User: The target is a DUF6894 domain-containing protein from Methylobacterium.

Target sequence: MQRYFFDLSAGAWQCRDDIGLILCSQDEIRAEATRTAIAFAGAGLSGADLSDLKVRVRDRAGEPVMTVSLALTVRGPEEPVRLGLAPRPARPRMVRAA

Starting nanobody, numbered sequentially along its chain: QVQLVESGGGLVQAGGSLRLSCAASGFTVRLNFMGWYRQAPGKQRELVAAILDSGRTFYADFVKGRFTISRGNAKNTVYLQMNSLSVEDTAVYYCATNYDEGAKVGELAYWGQGTQVTVSS

Modelled complex:
Amino acid sequence: MQRYFFDLSAGAWQCRDDIGLILCSQDEIRAEATRTAIAFAGAGLSGADLSDLKVRVRDRAGEPVMTVSLALTVRGPEEPVRLGLAPRPARPRMVRAA
Amino acid sequence: QVQLVESGGGLVQAGGSLRLSCAASGFTVRLNFMGWYRQAPGKQRELVAAILDSGRTFYADFVKGRFTISRGNAKNTVYLQMNSLSVEDTAVYYCATNYDEGAKVGELAYWGQGTQVTVSS
Repeated sequence: MQRYFFDLSAGAWQCRDDIGLILCSQDEIRAEATRTAIAFAGAGLSGADLSDLKVRVRDRAGEPVMTVSLALTVRGPEEPVRLGLAPRPARPRMVRAA
Repeated sequence: QVQLVESGGGLVQAGGSLRLSCAASGFTVRLNFMGWYRQAPGKQRELVAAILDSGRTFYADFVKGRFTISRGNAKNTVYLQMNSLSVEDTAVYYCATNYDEGAKVGELAYWGQGTQVTVSS
């Protein structure tokens, strides 16, 4: 169980996580990094290229742990489909209030 | 109907403080990404601070510890406490959310109308 920090970047925009979260497993770290990336992709950073959105996870010593990157591909209606070359991430549904 | 209404802007001297509010309706703030953005004349809109449904907060590097984003879940409202203001903070401040039942990538689903913050020397 250690504290991990989730730094974001999108193009020139940078956001350092100085607070972090205490997590206990690689699965928890991956889930949180993925959720963070998806939340900011949905927010649409003004002027940013979303194909360059990254969440870089580091531990307390500043050592890199993992990086989650989102890639977005937009295809026109007449473009050929080449599924094996550009996999598409699933878009999660938004969580609603209970 | 989803709505976001910003308030609390105004004129303040450098070094002063303001507290912005964003009252939300039509969705639950606690369960969604909420962000404060700003746009100065002649500049692109930029993210200032965000709060995720988990309660985790993120700040652009230019904030340098001067601002705090928070939420009042009972009032369905998001706040931005702005301290140590300088002339460079003069902008229209917008509240935004990624709440949307449609699939829109690269675009925020809803924006407020904005509130003007003017910092004088």

Advisor: All structures and outcomes here are model predictions, untested by experiment.

User: What does R56F+F58L do in the binder's CDR2? R56 forms salt bridges with target D17 and E32, hydrogen-bonds to T36 and touches F6 and L21. Binder F58 rests against target L8, C15, T36 and F40.

Advisor: Predicted binding is much weaker, and no reliable pose emerges. Losing the salt bridges, the aromatic ring or both could be responsible.

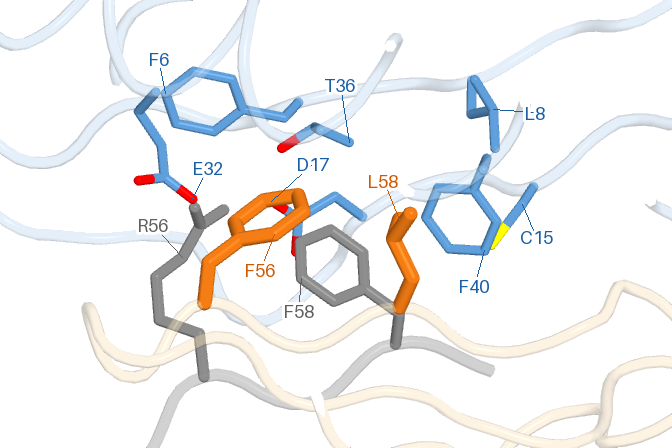
R56F+F58L, with old side chains gray, new ones orange, and target residues including D17, E32 and F40 blue. Each close-up shows one of several predicted models, with close polar atoms joined by dashes; the text counts only contacts that most of the models share.

User: What about F33G+G102K? In CDR1, F33 covers target A39, F40 and A43, while G102 in CDR3 has no stable contact.

Advisor: This candidate comes out far behind the start in the prediction and cannot be placed with confidence. Glycine probably leaves a hydrophobic patch of target helix uncovered, though the lysine may also contribute.

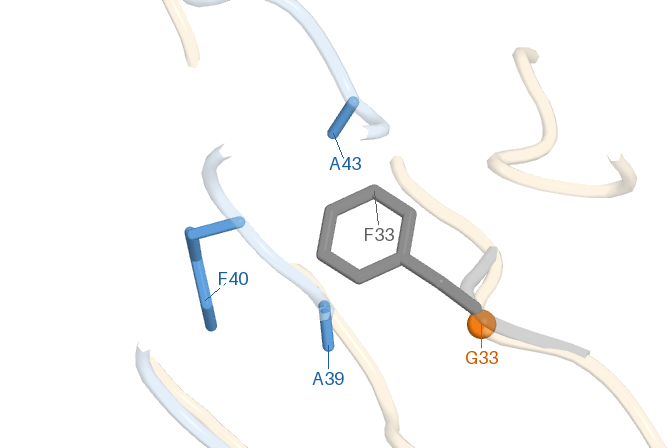
F33G laid onto the earlier design's pose, beside target A39, F40 and A43.

User: And E107M? This CDR3 glutamate only grazes target G42.

Advisor: Predicted binding is improved, making E107M the incumbent. Methionine also just grazes G42, but the pose shifts and binder Y37 gains packing against target A43. The benefit may be indirect, perhaps from removing a charge at the interface's edge.

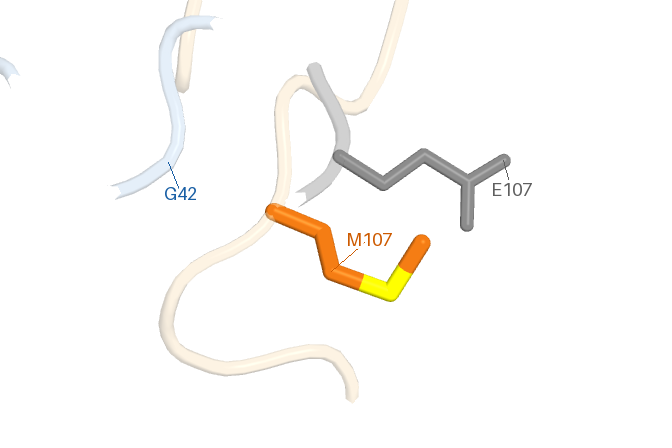
E107M near target G42, with the old binder laid onto the new pose.

User: How does N98L fare on that background? N98, also in CDR3, lightly brushes target A39.

Advisor: Predicted affinity decreases sharply. Leucine contacts target A39 and G42, but the pose moves. Binder Y37 loses its hydrogen bond to the target's A43 backbone, and binder L52 and L108 lose packing on target F40 and G42, respectively. A hydrophobic side chain here may disturb how its neighbors sit.

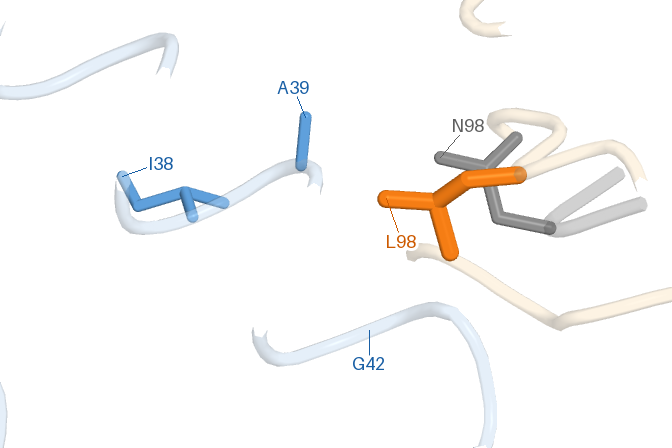
N98L beside target I38, A39 and G42.

User: What happens with F58H, at the ring lying against target L8, C15, T36 and F40?

Advisor: It is predicted to bind much worse than the incumbent, with no dependable pose. Histidine is aromatic, but probably too small and polar for this largely hydrophobic patch between the target's strands and helix.

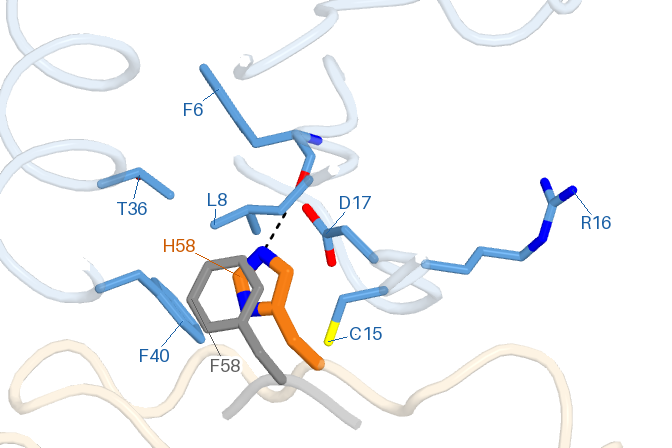
F58H among target L8, C15, T36 and F40.

User: Consider F58M+L108M. F58 sits on that same patch, while L108 in CDR3 touches target G42 and A43 and shares a backbone hydrogen bond with G42.

Advisor: Predicted binding is greatly reduced. M58 keeps target L8, C15 and T36 but loses F40. M108 keeps the hydrogen bond and target A43 but loses packing on G42. Flexible methionine may substitute poorly for a flat ring, although neither replacement is isolated.

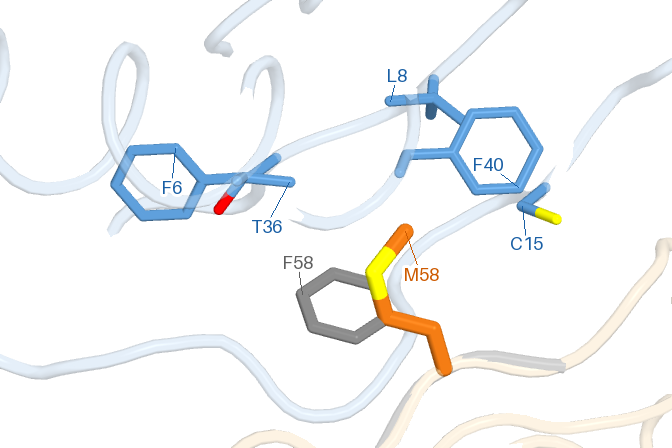
F58M with target L8, C15, T36 and F40.

User: What about R56Y? In the incumbent, R56 pairs with target D17 and leans on L21.

Advisor: Predicted binding is far weaker, and the binder's placement is uncertain. This single replacement points to the arginine itself: tyrosine offers bulk and a hydroxyl, but lacks the positive charge that this acidic region likely needs.

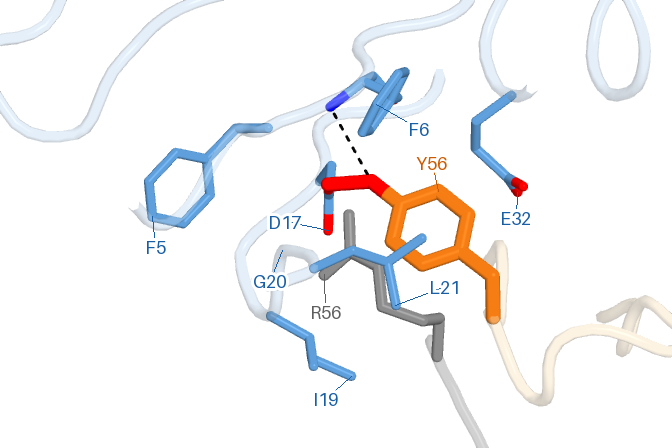
R56Y near target D17, L21 and E32.

User: And M107P, where the methionine only skims target G42?

Advisor: Predicted binding is essentially unchanged, so the incumbent keeps M107. Proline makes no lasting contact, binder L52 loses its packing on target F40, and binder L108 loses its packing on target G42 and A43. Since proline does about as well, the earlier gain may owe more to removing glutamate than to adding methionine.

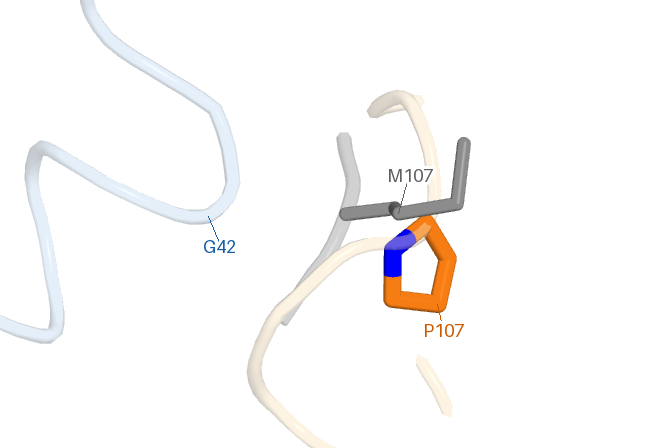
M107P beside target G42.

User: How does F33I+F58I do? F33 meets target A39, F40 and A43, and F58 meets target L8, C15, T36 and F40.

Advisor: Predicted affinity decreases greatly, with no trustworthy pose. Both positions stay hydrophobic, which suggests that size or ring shape matters at one or both.

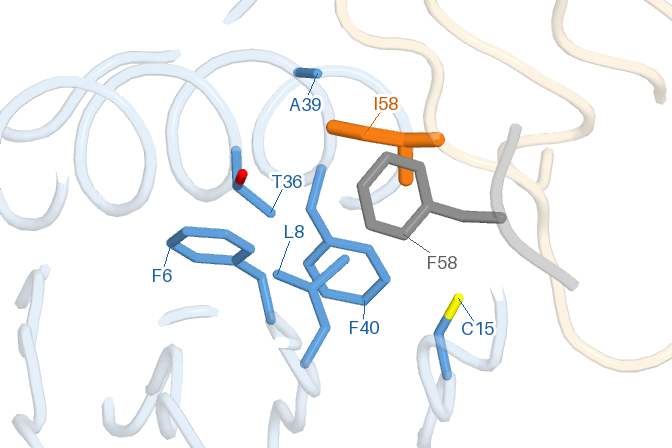
F58I with target L8, C15, T36, A39 and F40.

User: What of L52Y+F58I? L52 in CDR2 touches target F40, which binder F58 also contacts along with target L8, C15 and T36.

Advisor: The pair falls far behind in the prediction and yields no convincing complex. Added bulk at 52, the missing ring at 58 or both might spoil the fit around target F40.

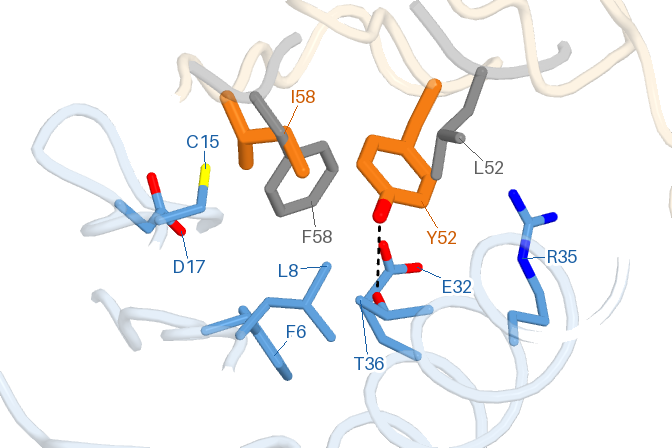
L52Y+F58I near target L8, C15, E32, R35 and T36.

User: And L52Y alone, replacing just that leucine against target F40?

Advisor: This too is predicted to bind much worse than the incumbent, again without a reliable pose. The tyrosine is therefore enough to do harm, possibly because it is too large for the space beside the target helix.

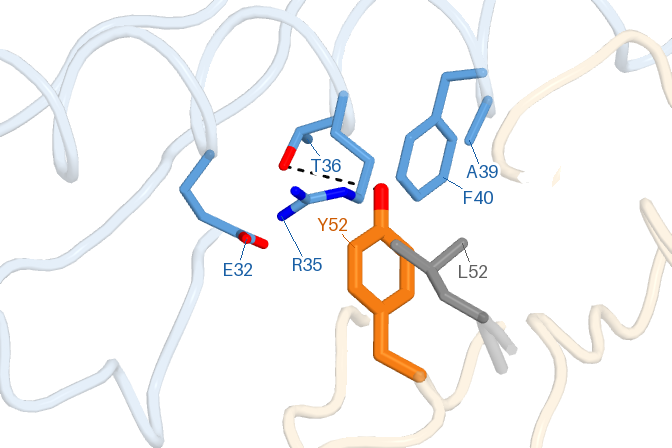
L52Y beside target E32, R35, T36, A39 and F40.

User: What does F33Y+F58I give? Both phenylalanines touch target F40, with F33 also on target A39 and A43, and F58 on target L8, C15 and T36.

Advisor: Predicted binding is strongly reduced, and the pose is unresolved. Every candidate containing F58I fares similarly, so this says little about whether position 33 tolerates tyrosine.

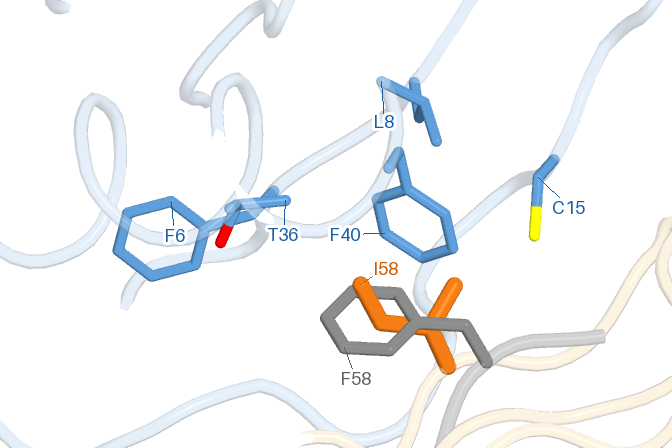
F58I among target F6, L8, C15, T36 and F40.

User: How about L52I+E101N? L52 lies against target F40, and E101 in CDR3 has no consistent partner.

Advisor: Predicted binding is weaker. I52 only brushes target E32, T36, A39 and F40, and N101 finds no steady contact. Binder Y37 and L108 lose packing on target A43 and G42, respectively. Isoleucine's branching may fit less snugly, though an effect of E101N cannot be excluded.

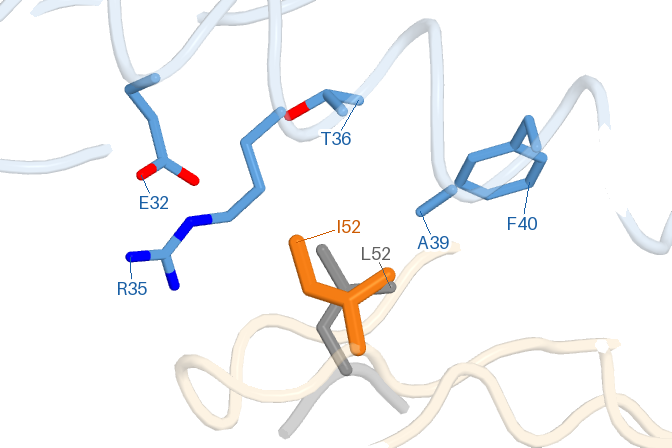
L52I with target E32, T36, A39 and F40.

User: What happens with N98I, at the asparagine that just reaches target A39?

Advisor: Predicted affinity decreases. Isoleucine contacts target G42 and A43, and binder W111 gains target S46. Binder L52 loses target F40, and binder L108 loses packing on target G42 and A43. M107P sheds that same packing without penalty, so those losses alone do not explain the result. Together with N98L, it suggests that small, polar asparagine suits this spot better than a branched hydrophobe.

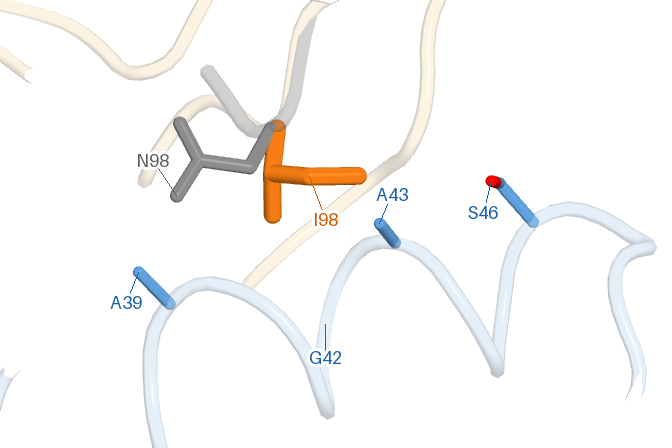
N98I near target A39, G42, A43 and S46.

User: And R56V+L108F? R56 has its salt bridge to target D17 and contact with L21. L108 rests on target G42 and A43, with a backbone hydrogen bond to G42.

Advisor: The candidate is predicted to bind far worse, and no clear pose forms. Losing arginine's charge is a plausible cause, as with R56Y, but the larger residue at 108 could add to it.

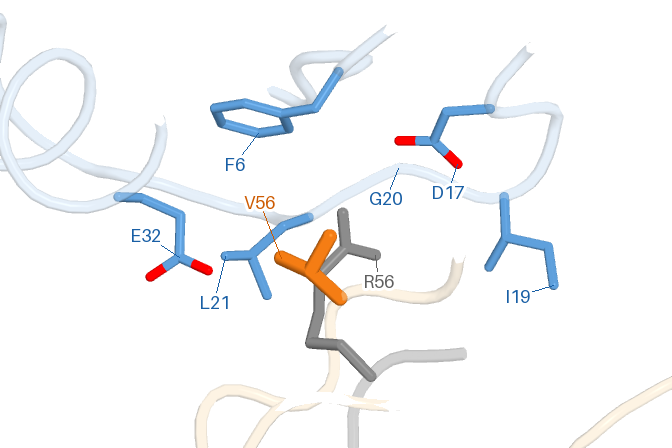
R56V beside target D17, I19, L21 and E32.

User: What does Y59P do? This CDR2 tyrosine makes only glancing contact with target C15 and R16.

Advisor: Predicted binding is stronger, and the incumbent becomes E107M+Y59P. Proline grazes target C15, the pose shifts, and binder Y37 and L108 lose packing on target A43 and G42, respectively. These contacts do not explain the gain. Proline might hold the backbone next to binder F58 in a favorable shape.

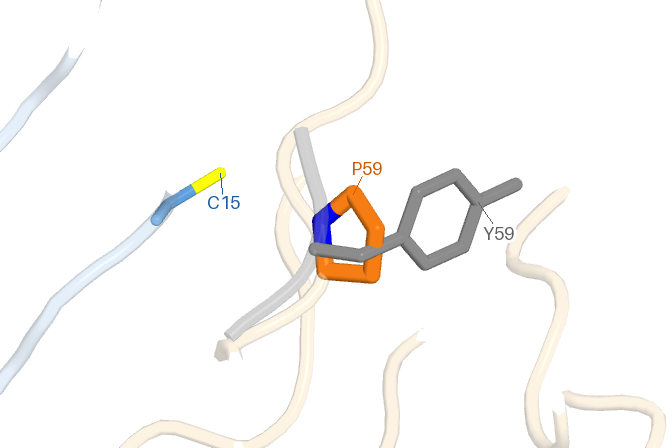
Y59P beside target C15.

User: How does F58Y+K104G compare? F58 now touches target C15, T36 and F40, while K104 in CDR3 has no stable contact.

Advisor: It comes out ahead in the prediction, and both replacements are kept. Y58 hydrogen-bonds to the backbone of target F6 and lies against L8, C15, D17 and F40. As the pose shifts, binder Y37 regains target A43, and binder L47 gains target L45 but loses a backbone hydrogen bond to target W13. Binder L52 and R56 lose target A39 and L21, respectively, and binder D53 nears the like-charged target E32. Tyrosine plausibly helps by keeping the ring while adding a hydrogen bond, but its effect cannot be separated from K104G.

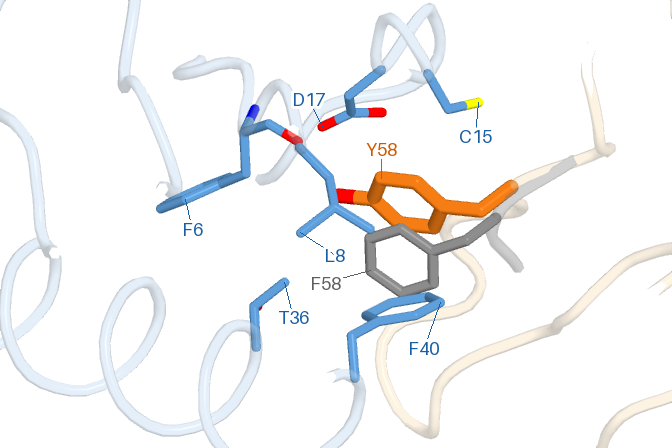
F58Y among target F6, L8, C15, D17, T36 and F40.

User: Which design is best overall?

Advisor: E107M+Y59P+F58Y+K104G is predicted to bind far better than the start, with a confidently modelled interface.

Its sequence: QVQLVESGGGLVQAGGSLRLSCAASGFTVRLNFMGWYRQAPGKQRELVAAILDSGRTYPADFVKGRFTISRGNAKNTVYLQMNSLSVEDTAVYYCATNYDEGAGVGMLAYWGQGTQVTVSS

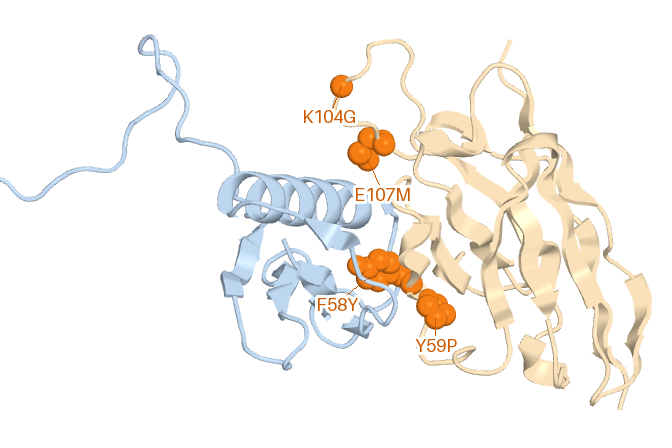
The whole final complex, with the target pale blue, the binder pale orange and side chains that differ from the start as orange spheres.

User: What does this target want from a binder?

Advisor: The predictions favor a hydrophobic surface around target F40, supplied by binder F33, L47, A50, L52 and Y58. Position 58 does best with a six-membered aromatic ring, and tyrosine there also reaches the target backbone. Leucine is preferred at 52. Phenylalanine at 33 looks worth keeping, though it is only replaced in paired candidates. Binder Y37 and L108 help cover target A43.

They also favor arginine at binder 56, pairing with target D17 and E32. Further modelled salt bridges join binder D53 to target R35 and binder K64 to target D18, though no candidate probes them. At the binder's margins, the preferences are proline at 59, asparagine at 98, and methionine or proline over glutamate at 107.

The replacements to avoid are those that remove the charge at 56, put histidine or an aliphatic side chain at 58, bring tyrosine to 52, or place a branched hydrophobe at 98.